# Mutating a nanobody against an archaeal helix-turn-helix regulator

The target is a helix-turn-helix transcriptional regulator from Archaea.

Target sequence: MFDLNTIIEKISFLDKIVGKWYLLILLTIVINDSMGFYRLKKEMKVITSAVLSKKLKILEETKLIGKKILIENPRRVEYFITEEGKKFVSSVEDIFKLNLPSKGY

Starting nanobody (both chains are numbered sequentially): QVQLVESGGALVQPGGSLRLSCAASGFTLNSGVVRWYRQAPGKEREWVAGMAPALNLTSYEDSVKGRFTISRDDARNTVYLQMNSLKPEDTAVYYCNVLGRVDYWGQGTQVTVSS

Computed backbone of the complex, before any changes:
Amino acid sequence: MFDLNTIIEKISFLDKIVGKWYLLILLTIVINDSMGFYRLKKEMKVITSAVLSKKLKILEETKLIGKKILIENPRRVEYFITEEGKKFVSSVEDIFKLNLPSKGY
Amino acid sequence: QVQLVESGGALVQPGGSLRLSCAASGFTLNSGVVRWYRQAPGKEREWVAGMAPALNLTSYEDSVKGRFTISRDDARNTVYLQMNSLKPEDTAVYYCNVLGRVDYWGQGTQVTVSS
């Protein structure tokens, strides 16, 4: 009936991206349509460039965001939300609308 | 079927104000990220403002910050864009966009700022 290995693999995908920085990055990109690295870092305030770059790479590997290079010198990139990323964000919005118990931190 | 209908576009003098509306049917707005775009003649469509209700996030393109305010009325299933201190460079067709399973777009409403 169940294939536990397949289930665990799907859950592991979600496990990569449920931290506060990942969801905030996704929501920030999606409400702005797309964002360059420096503007995104400015919006995130306390995050370092190295940490932000790592988290963006993980989001890119999960195919929730895409990257395009606008110019090469100086190199400027723009991050955008993919079709799968849009579906993911829509589901996150629905989850946040649940009337969960007040202790459910 | 999801439909978005923008309204409120008009001819207005520089410094004037307008409120655009985007009425949704076929879904509840409080389930989706909402964005406003505009397209001036001969230019590509550009992002203006966005709102994600889950974390009460809003964001604005730099040229409209402090002048435009995005808001929503869940009882009327409608999103608004309040536009104050309008300038000739704000002249465009304004489009409402809602993220659901796919992007949904309205037909646009014309805003013209001219003396």

All structures and outcomes here are computational predictions, and none has been checked by experiment.

## 1. A54S

The binder's A54, in CDR2, rests against target F96 and hydrogen-bonds through its backbone to target E93. The predicted binding verdict on A54S is neutral, so the starting design remains the parent sequence.

Serine keeps both contacts and adds a side-chain hydrogen bond to E93. It is probably small enough to fit, while the extra bond may only replace one that water already supplies.

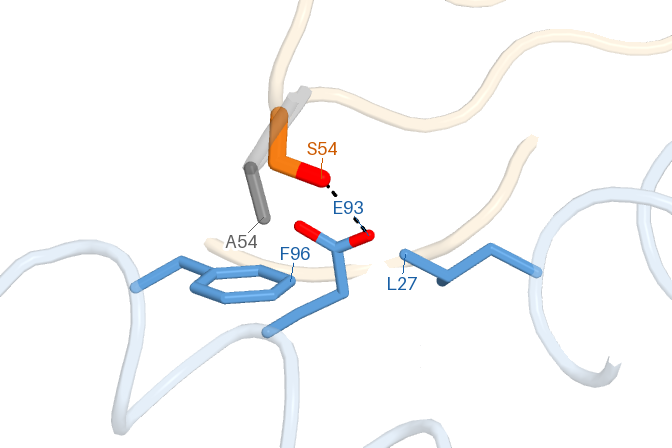
A54S beside target L27, E93 and F96, with the old side chain in gray, the new one in orange and target residues in blue. Here and below, any dashes link polar atoms that lie close in one sampled model; only those that persist from model to model count as bonds in the text.

## 2. L57D

L57, also in CDR2, packs against the target's L24 and L27. After L57D the modelled interface is plausibly less stable, and the mutation is dropped.

Aspartate gives up that packing and lands near the like-charged target E43. Some contacts appear elsewhere, but binder A54 loses its backbone bond to target E93. The likely trouble is trading a hydrophobic contact for charge repulsion.

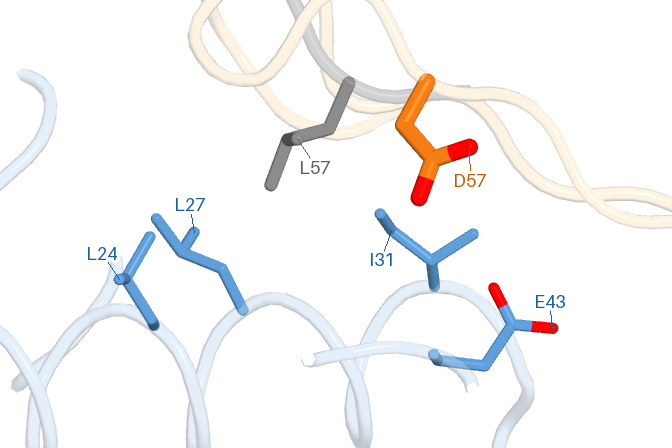
L57D with target L24, L27, I31 and E43.

## 3. N30R/A54R

The binder's N30, in CDR1, hydrogen-bonds to target K97, while A54 meets target E93 and F96. The N30R/A54R variant is predicted to reduce affinity and is set aside.

R30 finds no lasting contact. R54 still touches F96 but loses the backbone bond to E93, and binder L57 leaves target L27. Arginine may be too bulky at 54 or unwelcome near K97, and this pair cannot separate the two.

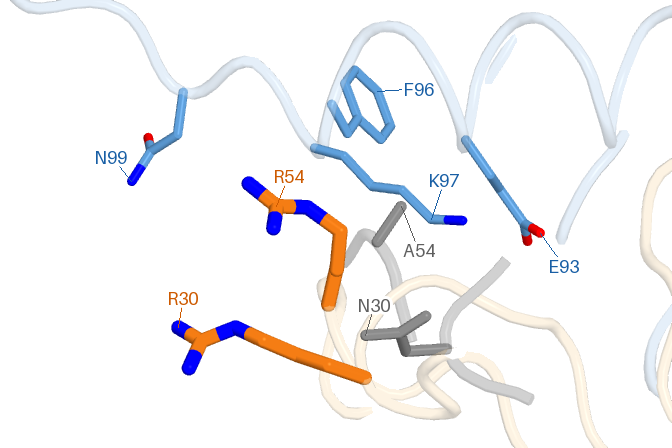
N30R/A54R with target E93, F96, K97 and N99.

## 4. N30S/R101G

This variant changes N30, the partner of target K97, along with CDR3's R101, which only grazes target K87. N30S/R101G seems to enhance predicted affinity and becomes the parent sequence.

S30 only brushes K97, while G101 makes a backbone hydrogen bond to target S90. Removing a long cation near the target's lysines may let CDR3 settle against the helix, though the gain belongs to the pair.

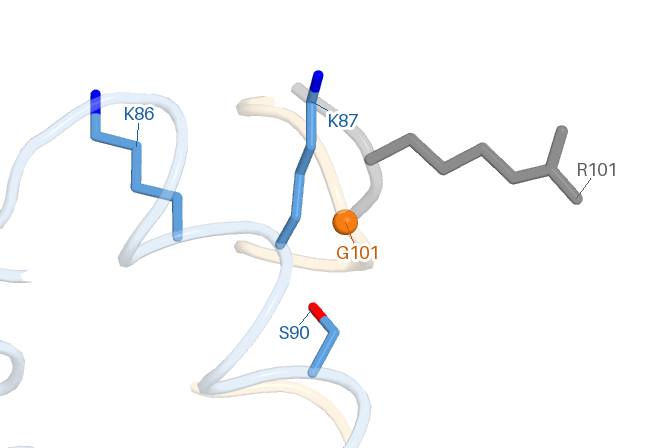
R101G with target K86, K87 and S90.

## 5. L99K

L99, in CDR3, packs against target K86. Introducing L99K sharply lowers predicted affinity, so leucine stays.

No reliable bound arrangement emerges, leaving no new contacts to read. A lysine's hydrocarbon stem makes a good surface for leucine, whereas a second lysine would probably be repelled by its charged tip.

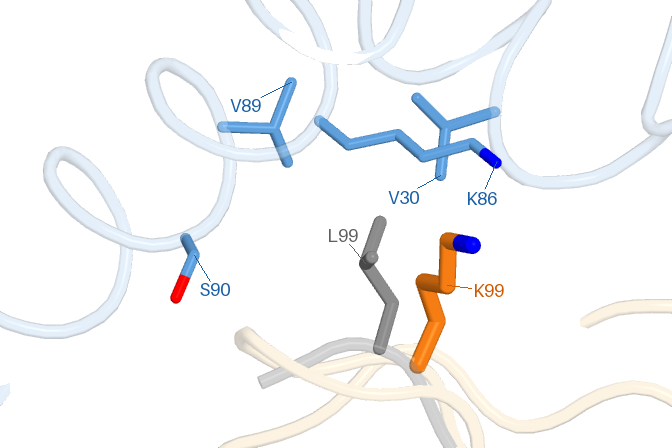
L99K with target V30, K86, V89 and S90.

## 6. S31L/G101R

The binder's S31, in CDR1, lightly touches target E93, D94 and K97, and G101 has its backbone bond to target S90. The computed verdict on S31L/G101R is unfavorable, and neither mutation is kept.

L31 packs against target F96 and K97, but R101 loses the S90 bond, and binder P53 and A54 stop packing against E93. Leucine may displace CDR2, the returning arginine may disturb CDR3, or both.

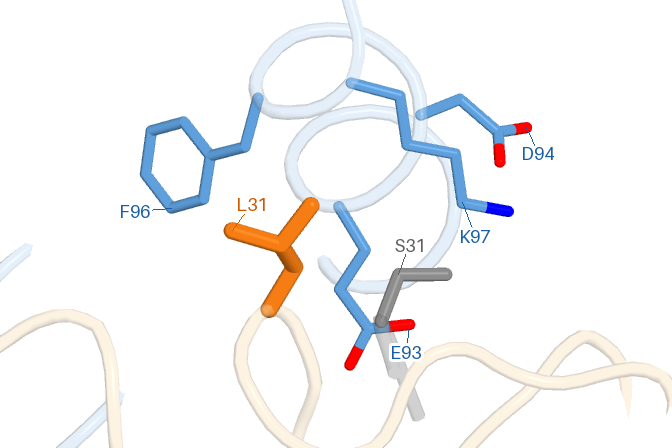
S31L with target E93, D94, F96 and K97.

## 7. P53K

P53, in CDR2, lies against target E93. With P53K the modelled interface is plausibly as stable as before, and the parent sequence is unchanged.

Lysine next to glutamate might suggest a salt bridge, but K53 hardly reaches E93. The position seems to tolerate a long side chain without putting its charge to use.

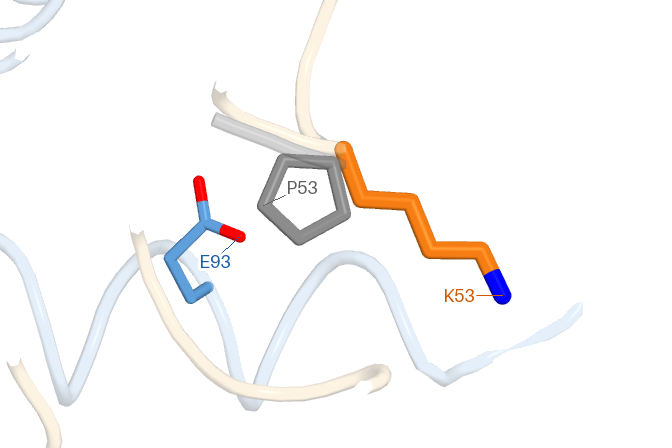
P53K with target E93.

## 8. R35I

The binder's R35, assigned here to CDR1, hydrogen-bonds to the backbone of target V30, packs against I31 and forms a salt bridge with D33 in a target loop. R35I is classed as strongly affinity-reducing in the prediction and is discarded.

The complex cannot be placed with confidence. Isoleucine offers a hydrophobic surface but has neither arginine's reach nor its charge and hydrogen-bond donors, which suggests those polar contacts anchor the binder.

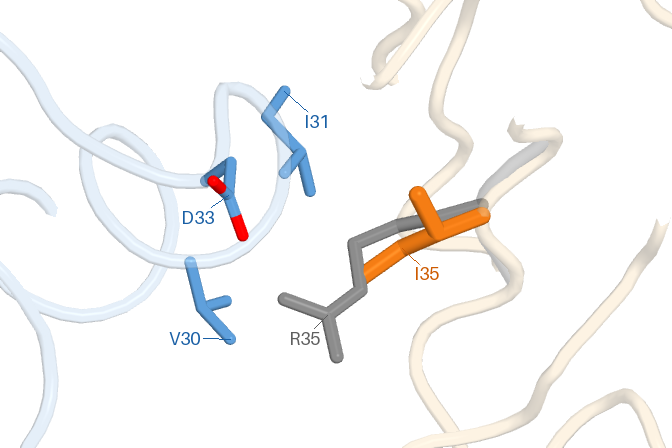
R35I laid onto the parent's pose, with target V30, I31 and D33.

## 9. R35N/L99I

Here the binder's R35, which engages target V30, I31 and D33, changes together with L99, which leans on target K86. R35N/L99I appears to diminish predicted affinity severely, and the parent sequence stands.

Again there is no trustworthy pose. Asparagine can donate hydrogen bonds, but it is short and uncharged. Losing arginine could explain the result, given R35I, so this says little about isoleucine at 99.

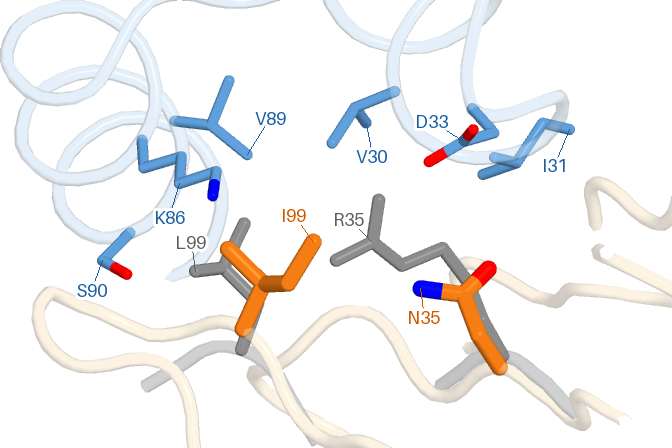
R35N/L99I laid onto the parent's pose, with target V30, I31, D33, K86, V89 and S90.

## 10. A54K

In the current parent, A54 packs against target E93 and F96 and keeps its backbone bond to E93. Introducing A54K greatly lowers predicted affinity, so alanine stays.

K54 retains only the F96 contact. Binder P53 also leaves E93, and binder L57 leaves target L27, echoing the arginine variant. Since serine is tolerated, the likely requirement is a small side chain that lets the CDR2 backbone approach E93.

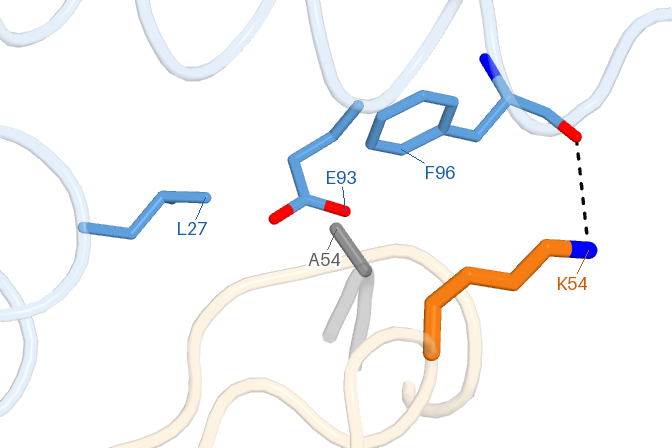
A54K with target L27, E93 and F96.

## 11. D103Y

D103, in CDR3, packs against and salt-bridges to target K86, but also sits near the like-charged target E83. For D103Y the predicted verdict is neutral, and it is not carried forward.

Tyrosine keeps the K86 packing, while binder A54 loses its packing on target E93. Giving up the salt bridge and relieving the repulsion may roughly cancel.

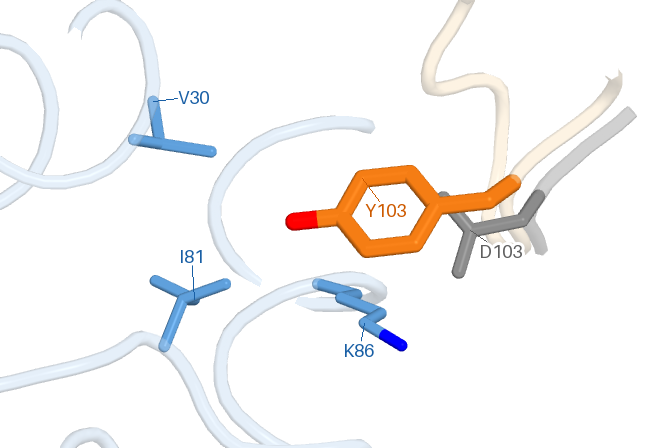
D103Y with target V30, I81 and K86.

## 12. G100K

G100, in CDR3, makes only glancing contact with target S90. After G100K the modelled interface is plausibly more stable, and this variant becomes the parent sequence.

K100 itself still only skims S90. The changes are elsewhere: binder S31 now packs against target E93 and hydrogen-bonds to D94, while binder A54 loses its E93 packing. Replacing glycine may stiffen the loop, but the local contacts do not explain the gain.

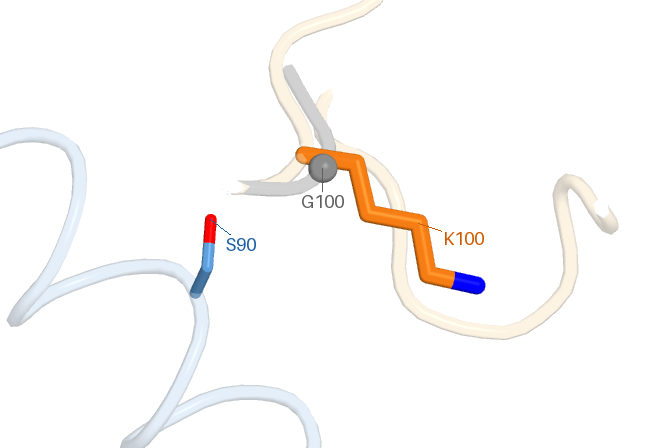
G100K with target S90.

## 13. P53V/L99I

The binder's P53 sits against target E93, and its L99 against target K86. P53V/L99I is predicted to be affinity-enhancing, and both mutations enter the parent sequence.

I99 preserves the K86 packing. V53 makes a backbone hydrogen bond to E93, binder G32 gains one too, and A54 packs there again. Against that, binder V33 loses its E93 packing, L57 leaves target L24, and R35 comes near the positive K86.

Unlike proline, valine has a backbone NH to donate, which may help. Yet P53K also frees that NH without benefit, so side-chain shape or L99I probably matters too.

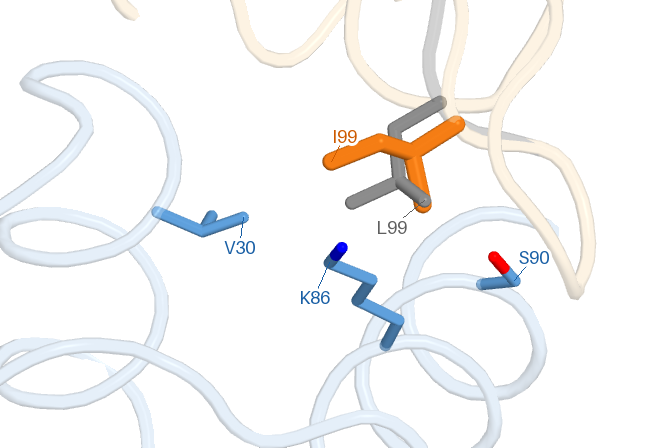
L99I with target V30, K86 and S90.

## 14. S31K

S31 now packs against target E93 and K97 and hydrogen-bonds to D94. S31K seems to diminish predicted affinity and is dropped.

K31 does form a salt bridge with D94 and packs against it and E93. However, binder S30 loses a hydrogen bond to K97, and binder V53 and A54 lose their backbone bonds to E93. As may happen with leucine, the larger side chain appears to unseat its neighbors.

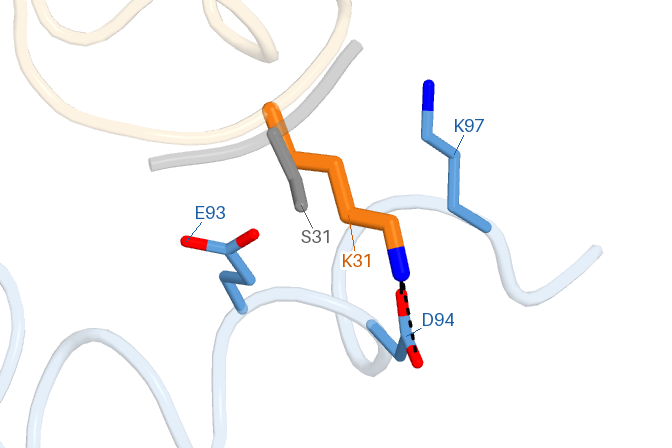
S31K with target E93, D94 and K97.

## 15. R35L/I99E

The binder's R35 still holds target V30, I31 and D33, with K86 nearby, and I99 packs against that lysine. Introducing R35L/I99E drastically lowers predicted affinity, so both original residues stay.

The prediction settles on no dependable pose. Glutamate could in principle pair with K86, but it cannot be judged here because leucine removes the arginine that the earlier variants suggest is essential.

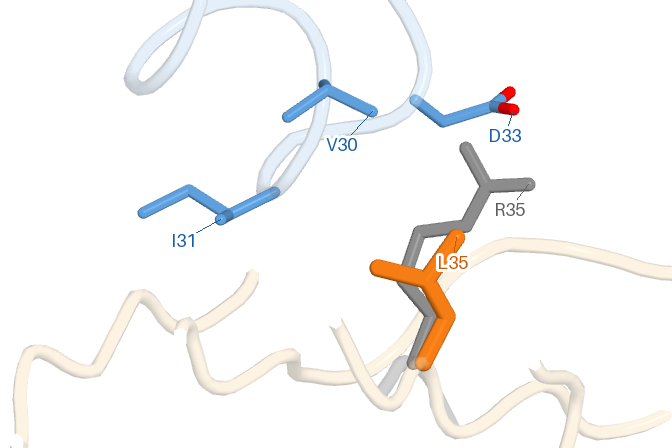
R35L laid onto the parent's pose, with target V30, I31 and D33.

## 16. I99Y

This time I99, which rests on target K86, changes alone. The computed verdict on I99Y is strongly unfavorable, and isoleucine is retained.

Y99 packs against target K86 and S90, and binder W47 and Y60 pick up contacts with target R39. Meanwhile, binder G101 loses its bond to S90, D103 its packing on K86, and L55 its backbone bond to target E93. The ring probably wedges the binder into a poorer orientation.

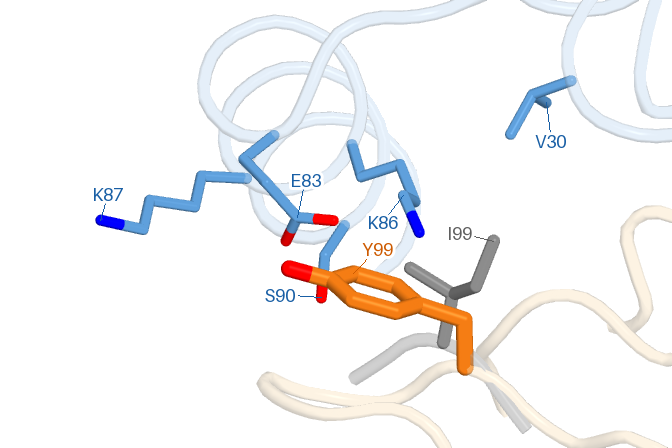
I99Y with target V30, E83, K86, K87 and S90.

## 17. S30T

In this parent, S30 both packs against and hydrogen-bonds to target K97. With S30T the modelled interface is plausibly just as stable, so serine stays.

Threonine keeps the hydrogen bond, presumably through the same hydroxyl chemistry, and its extra methyl brings no evident benefit.

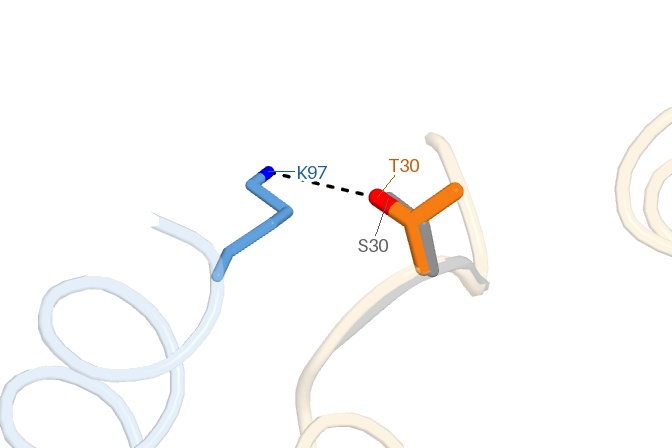
S30T with target K97.

## The best design and what the target favors

The best design carries N30S/P53V/L99I/G100K/R101G. It is predicted to bind far better than the starting nanobody, with a confidently modelled interface.

Its sequence: QVQLVESGGALVQPGGSLRLSCAASGFTLSSGVVRWYRQAPGKEREWVAGMAVALNLTSYEDSVKGRFTISRDDARNTVYLQMNSLKPEDTAVYYCNVIKGVDYWGQGTQVTVSS

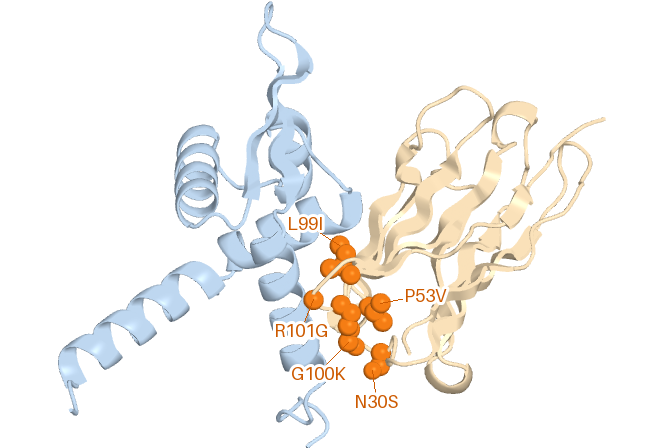
The whole complex, with the target in pale blue, the binder in pale orange and side chains that differ from the start as orange spheres.

Around target V30 to D33, the predictions favor arginine at binder position 35, combining packing, a hydrogen bond and a salt bridge. Every variant lacking it loses a credible pose. Binder V33, Y37, W47 and S59 also contact this patch, though none is mutated here. Nearby, leucine at 57, which ends up against target I31, is preferred to aspartate.

Along the helix bearing target E93, D94, F96 and K97, the predictions favor a close approach. Binder G32, V53, A54 and L55 all offer backbone hydrogen bonds to E93. That goes with serine or threonine at 30, serine at 31, and alanine or serine at 54.

Facing target K86 and S90, the predictions favor a medium aliphatic side chain at binder 99, with isoleucine in the best design, and lysine over glycine at 100. Glycine at 101 supplies a backbone bond, though it is never tested alone, and 103 accepts aspartate or tyrosine.

The changes to avoid, going by these predictions, are replacing binder R35, putting lysine or tyrosine at 99, adding negative charge at 57, and placing long side chains at 31 or 54, even when a target carboxylate looks within reach.